# Reading substitutions in an antibody Fv against TilS

The target is tRNA lysidine(34) synthetase TilS from Gammaproteobacteria.

Target sequence, possibly a single domain: LGELPASLAQAELRQPAADEQVIVRFQAHGYHHVVGRAGGREMKKLWQELGVPPWQRERIPLIYYNQTLIAAPGLFITRAGAAGETQ

Starting Fv, numbered sequentially along each chain: VH: EVKLEESGGGLVQAGGSMKLSCVASGFTLSRYAINWVRQSPEKGLEWVAEIRDKAFNYATHYAESVKGRFSISRDDSRSTVYLQMNNLRAEDTGIYYCTRERFLLTPYEYYWGQGTSVTVSS VL: DIVLTQSPASLAVSPGQRATISCRPSESSSEEELPFLNWFQQKPGQPPKLLIYAVTVLQSGVPARFTGSGSGTDFSLNIHPMEEDDIAMYFCQQIHKGRQTFGGGTKLEIK

Structure prediction before any mutation:
């Protein structure tokens, strides 16, 4: 589960609205639903499921629109970040 | 292959008008925002204008330096975006590129056309 | 409005050595929230080409010798080892609420 399928590597993020600022962070907290997984989970569990060891997590860029986690390039898209319906 | 092809540039006198075209191929233009970015030796790269797609009600945005003088528009049925430039000034001289931006998981996309040259003589 | 200040304006580097280009936004970010900041390469007679997006993410097809980094108010593009193919102009870019701002550019040459 550490690498996206090739079909998801080109997955489209929803485009940011005019009032949404695109921000890069290296930390995420809380509970999120990601595309391709049932139910939500806390970030710690998500990292574990993706096979990302604790010492590497702070090096992974995370895309936010304002305060909403959208994606980690190459790793996951949240349902909030998916274009259109979750597919 | 994604391709953006600008045209309509040339020589124009200060105070004049010019309309640039950007013809898109290799993708469905109606699903994308398009931007114009210009380049000159003195000022480097400068963003000029944006027109968003139908999902964003074709919203437009302009750099302060061109607001009120330039107008961006699109004709998705002809896969073309336009930049109408009025009341041109010497500082508008440069190479004008149209660009396509799209947020994808990997890669993020930012494509440029080849550019069309605009020279504003005094 | 945001201004991106690049330094140096020109840089000469011997092949095999390290080239470092700096980009400083006029509006600072916190250590935790960084701008959506990108790097472009432009060779003579060509339009720019995206190298790095979101501060650190290498675009597909770009050699691993390019790296992006930064925090707070100072962002950099690092090229190591420097190769002759890397002779070009380099621009940083920030996208902020749909508006784009570019740095003034850095000319990279062989020493």

Every structure and every effect on binding described here is computed rather than measured.

## 1. VH F56Y / VL F36V

VH F56Y / VL F36V underperforms the starting design in silico. In CDR-H2, tyrosine keeps the phenylalanine's contacts with target Q15 and P16, reaches A17 and hydrogen-bonds to the Q15 backbone. In CDR-L1, valine still meets target V22 but falls short of I63, and VL V55 loses target V24. The thinner hydrophobic packing may outweigh the tyrosine's gains. The start remains the running best.

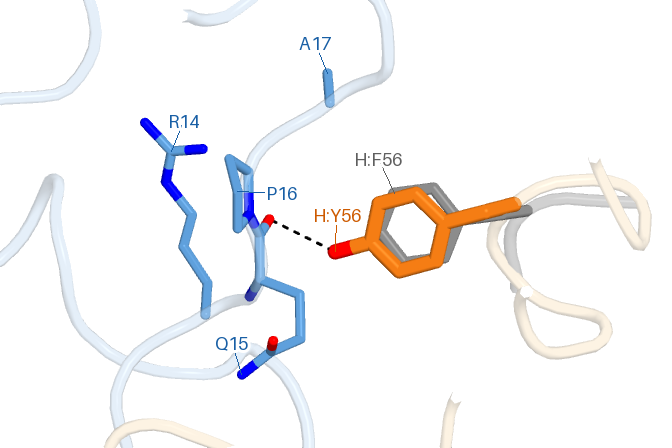
VH F56Y beside target R14, Q15, P16 and A17, with the old side chain gray, the new one orange and target residues blue. These views use one predicted model apiece and draw its polar contacts as dashes; the text goes by what most predictions agree on, which may be fewer bonds.

## 2. VH F56N / VL E32L

VH F56N / VL E32L underperforms the running best by a wide margin in silico. The variant cannot be placed reliably, so its contacts are unknown. VL E32 only grazes target V24, R25 and F26, whereas VH F56 rests against target Q15 and P16. Losing that ring is a plausible cost, though either substitution could be responsible.

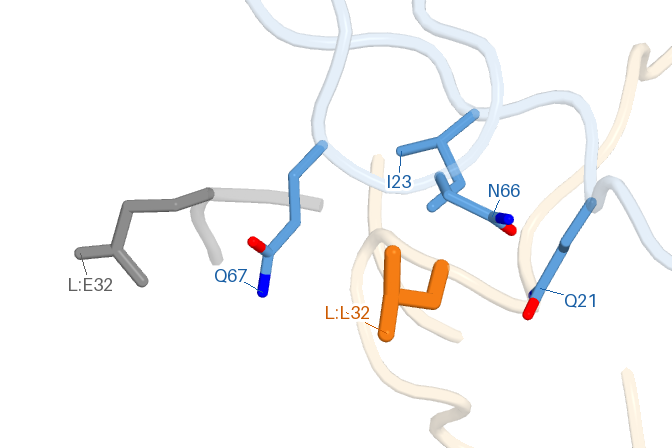
VL E32L, superimposed on the earlier design's pose, near target Q21, I23, N66 and Q67.

## 3. VH F103L / VL E32N

With VH F103L / VL E32N, computed performance is about unchanged, and neither substitution is kept. In CDR-H3, leucine preserves packing against target L13 and adds V22 and Y65, while its backbone hydrogen bond moves from L13 to Q15. VH L105 loses its backbone bond to target A11, and VL N32 stays peripheral. Gains and losses may cancel.

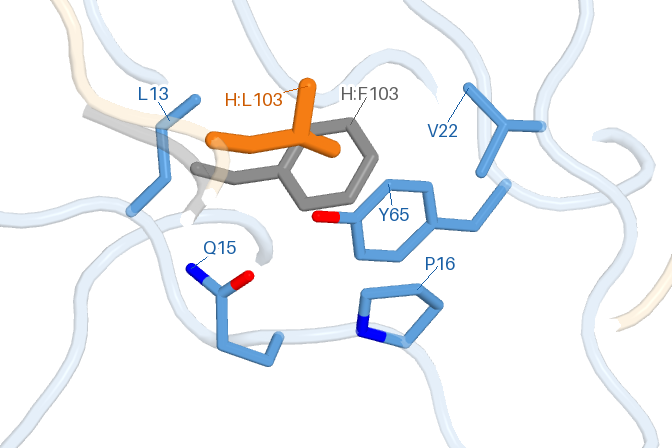
VH F103L among target L13, Q15, P16, V22 and Y65.

## 4. VH T106S / VL L37M

VH T106S / VL L37M roughly matches the running best in silico and is set aside. Serine gives up the threonine's hydrogen bond to the target G74 backbone, and neither residue at VL 37 engages the target steadily. New contacts may compensate: VH L105 meets target L13, and the VL K97 backbone bonds to target Q21.

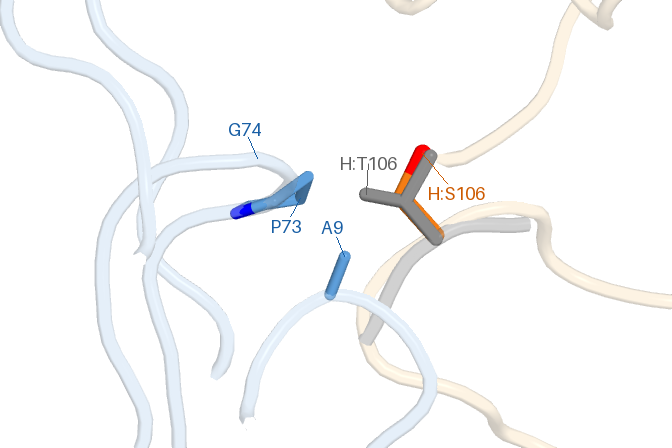
VH T106S with target A9, P73 and G74.

## 5. VH L104Y / VL F36L

The VH L104Y / VL F36L variant greatly underperforms in silico. No dependable binding arrangement emerges. In the running best, VH L104 lies against target E12, and VL F36 spans target V22 and I63. Tyrosine may be too bulky for the first site, or leucine too small for the second.

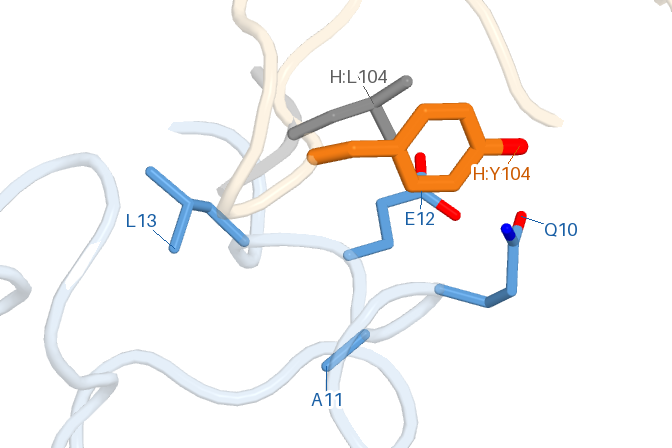
VH L104Y alongside target Q10, A11, E12 and L13.

## 6. VL L34V/V55F

VL L34V/V55F underperforms the running best in silico. Valine retains the backbone pairing and packing with target V24 but loses the leucine's reach to F26. The new VL F55 ring picks up target F26, and VH Y32 gains a hydrogen bond to target E12. These additions apparently fail to replace what the longer leucine supplies, although the ring could carry its own cost.

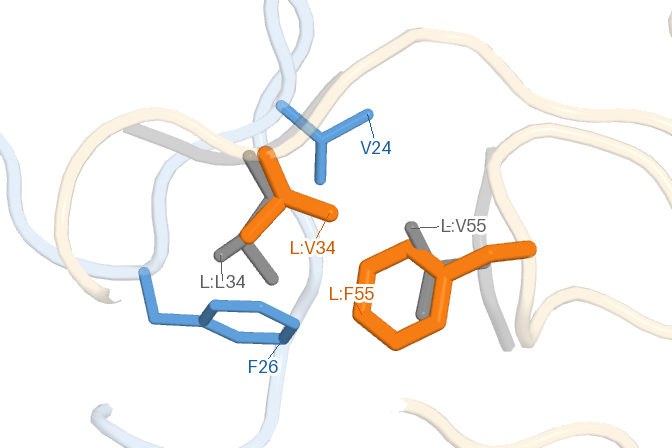
VL L34V/V55F next to target V24 and F26.

## 7. VH L104M / VL Y53G

VH L104M / VL Y53G underperforms severely in silico. Its placement is too uncertain to read contacts from. Glycine removes a framework ring that lies against target P73 and may loosen the backbone beside CDR-L2. Methionine replaces the branched leucine at target E12 with a more flexible chain, which could also contribute.

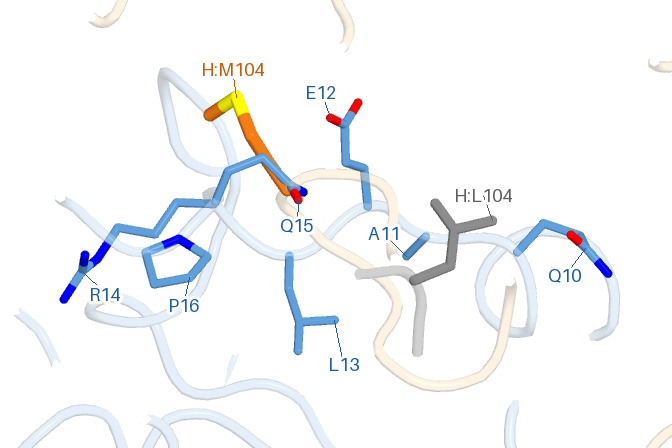
VH L104M, overlaid on the earlier design's pose, with target Q10 through P16.

## 8. VH R52Y/R102A

In silico, VH R52Y/R102A underperforms by a large margin. The Fv adopts a different pose. Originally, VH R52 hydrogen-bonds to the target P16 backbone, and VH R102 forms a salt bridge with target E12. Now tyrosine sits against target P61 and alanine has no stable partner. The arginines' polar contacts probably help orient the Fv, but their separate roles are unresolved.

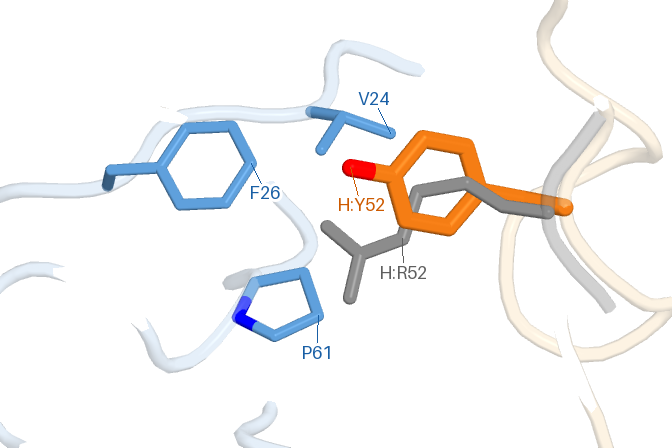
VH R52Y near target V24, F26 and P61, with the old binder superimposed on the new pose.

## 9. VH L104Y / VL V57T

Combining VH L104Y / VL V57T gives a variant that strongly underperforms in silico. The model settles on no trustworthy pose. Threonine puts a hydroxyl where VL V57 meets the nonpolar rings of target P61 and P73. Both variants containing VH L104Y fare badly, which casts suspicion on the tyrosine without isolating it.

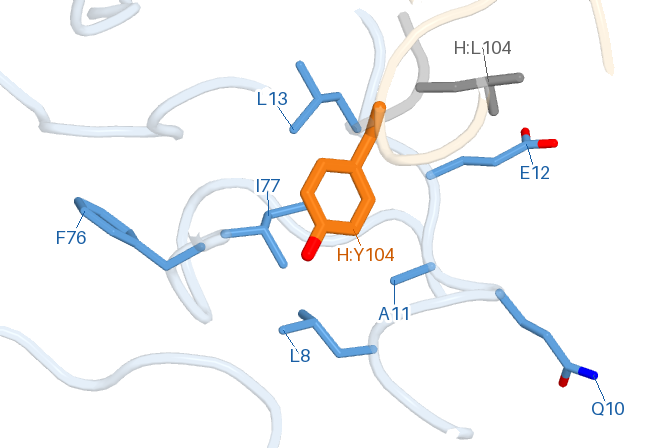
VH L104Y with target L8, Q10 through L13, F76 and I77.

## 10. VH L105V / VL F36E

VH L105V / VL F36E sharply underperforms the running best in silico. Its binding geometry is unresolved, but the old contacts suggest reasons. VH L105 fills a hydrophobic pocket formed by target L4, L8, A11, P73, F76 and I77, which valine would likely underfill. Glutamate at VL 36 would bring a charge against nonpolar target V22 and I63.

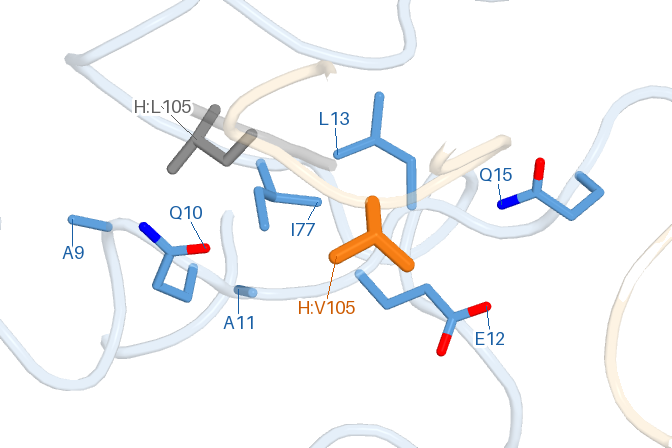
VH L105V, placed on the earlier design's pose, near target A9 through L13, Q15 and I77.

## 11. VH F103L / VL K97L

VH F103L / VL K97L outperforms the starting design in silico and becomes the running best. In CDR-L3, lysine contacts only target Q21, while leucine lies along D19, E20 and Q21. Even polar residues offer carbon surfaces for such packing. VH L103 still touches target L13 and again shifts its backbone bond to Q15, and VH L105 loses its bond to target A11. Since variant 3 also contains VH F103L and is neutral, VL K97L is the likelier contributor.

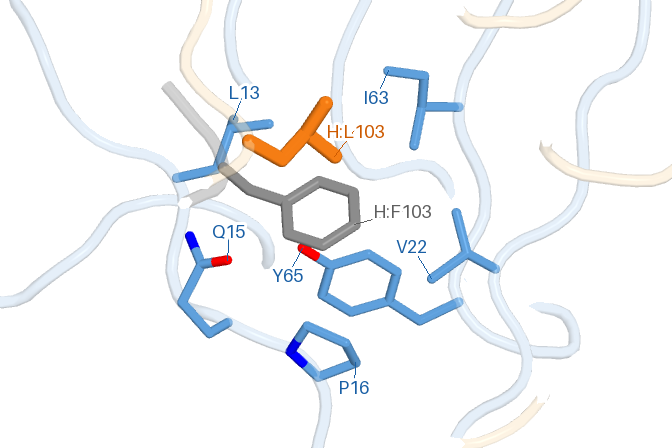
VH F103L amid target L13, Q15, P16, V22, I63 and Y65.

## 12. VL T56I/I95R

VL T56I/I95R performs on a par with the running best in silico and is not retained. Isoleucine turns glancing contacts with target F26 and P61 into packing, arginine brushes target P16 and V22, and VH L103 gains target P16. In a seemingly even trade, VL V55 loses target V24, VL V57 loses target P73, and VH T106 loses its bond to target G74.

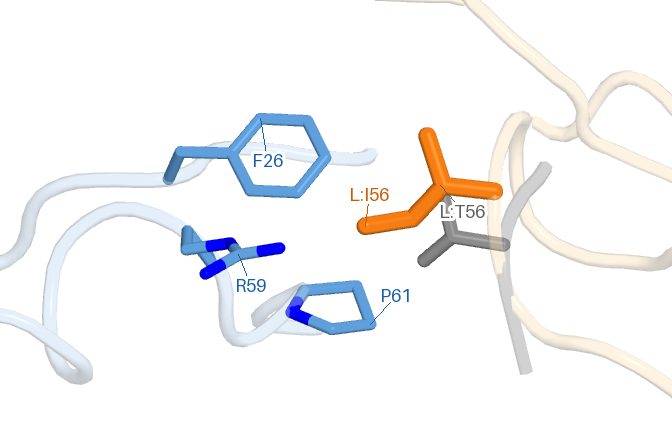
VL T56I beside target F26, R59 and P61.

## 13. VH R52Y/T106I

VH R52Y/T106I underperforms heavily in silico. The pose changes, and the original residues' hydrogen bonds to the backbone of target P16 and G74 disappear. Tyrosine instead meets target V24 and P61, while isoleucine skims target L1. Variant 4 tolerates losing the G74 bond, and both VH R52Y variants reposition the Fv, so losing the arginine is the more probable cause.

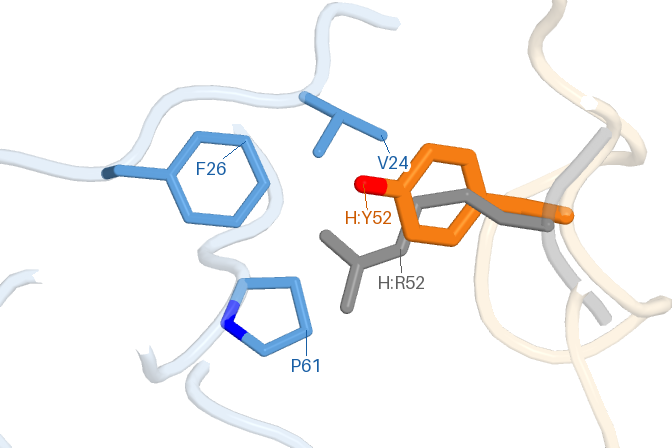
VH R52Y with target V24, F26 and P61, the old binder overlaid on the new pose.

## 14. VL S29Y/L97K

The VL S29Y/L97K variant underperforms in silico. Tyrosine adds a hydrogen bond to target Q21 where serine has no lasting contact. The restored lysine touches Q21 and bonds to it through its backbone, but gives up target D19 and E20. This supports the value of leucine's broader packing, although a penalty from the tyrosine cannot be excluded.

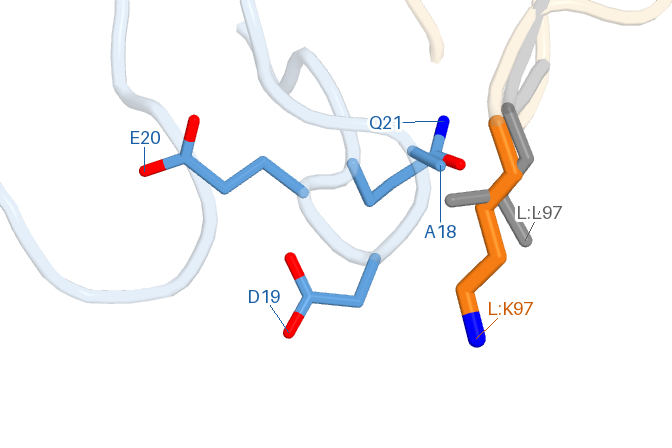
VL L97K beside target A18, D19, E20 and Q21.

## 15. VH P107R / VL I95R

VH P107R / VL I95R greatly outperforms the running best in silico, and both substitutions are kept. Neither position touches the target steadily before or after, so direct contacts do not explain the gain.

Elsewhere, VH L103 and L105 recover their backbone pairing with target L13 and A11, and VH D53 bonds to target Q15. The bonds from VH L103 to target Q15 and VH T106 to target G74 go, as does VL L97 packing with target D19. Replacing the constrained proline may let CDR-H3 settle differently. VL I95R brings no evident gain in variant 12, but the two arginines could act together.

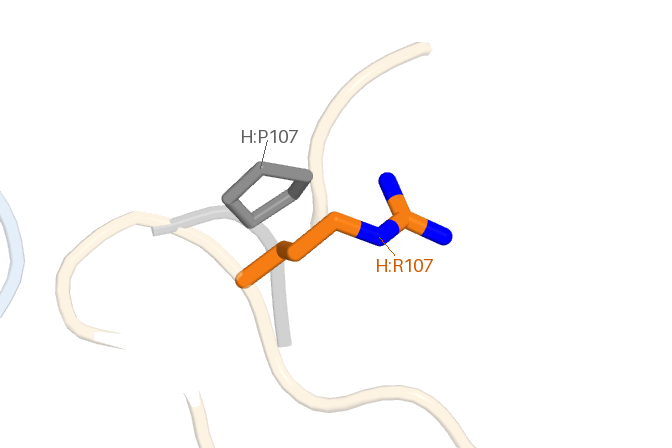
VH P107R, with no target residue near enough to be drawn.

## The resulting design and its lessons

The overall best carries VH F103L/P107R and VL I95R/K97L, and far outperforms the start in silico, with a confidently predicted interface.

Final sequence: VH: EVKLEESGGGLVQAGGSMKLSCVASGFTLSRYAINWVRQSPEKGLEWVAEIRDKAFNYATHYAESVKGRFSISRDDSRSTVYLQMNNLRAEDTGIYYCTRERLLLTRYEYYWGQGTSVTVSS VL: DIVLTQSPASLAVSPGQRATISCRPSESSSEEELPFLNWFQQKPGQPPKLLIYAVTVLQSGVPARFTGSGSGTDFSLNIHPMEEDDIAMYFCQQRHLGRQTFGGGTKLEIK

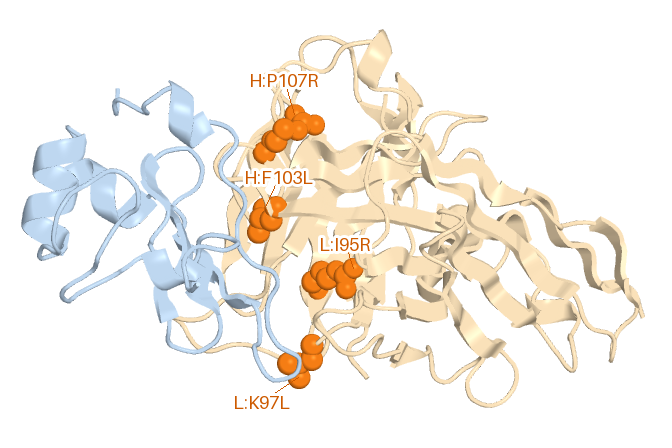
The whole final complex, with the target pale blue, the binder pale orange and side chains that differ from the start as orange spheres.

The predictions favor a CDR-H3 that pairs its backbone with target A11 and L13 and seats VH L105 in the hydrophobic pocket. Around it, they favor VH L104 and the positively charged R102 at target E12, and VH R52 and an aromatic VH 56 near target Q15 and P16. Arginines at VH 107 and VL 95 are favored as a pair, apparently indirectly.

On VL, the preferred surface is largely hydrophobic: L34 against target V24 and F26, F36 against target V22, V57 against target P61 and P73, and L97 against target Q21. VL E33 adds a salt bridge to target R25 and VL H96 a hydrogen bond to target Q21, though neither is tested by substitution.

The predictions disfavor tyrosine at VH 52 or 104, smaller or charged replacements for VL F36, and trimming VH F56, R102 or L105 or VL L34 or Y53. Each of these warnings rests on paired substitutions, so it is firmer for the combination than for any single residue.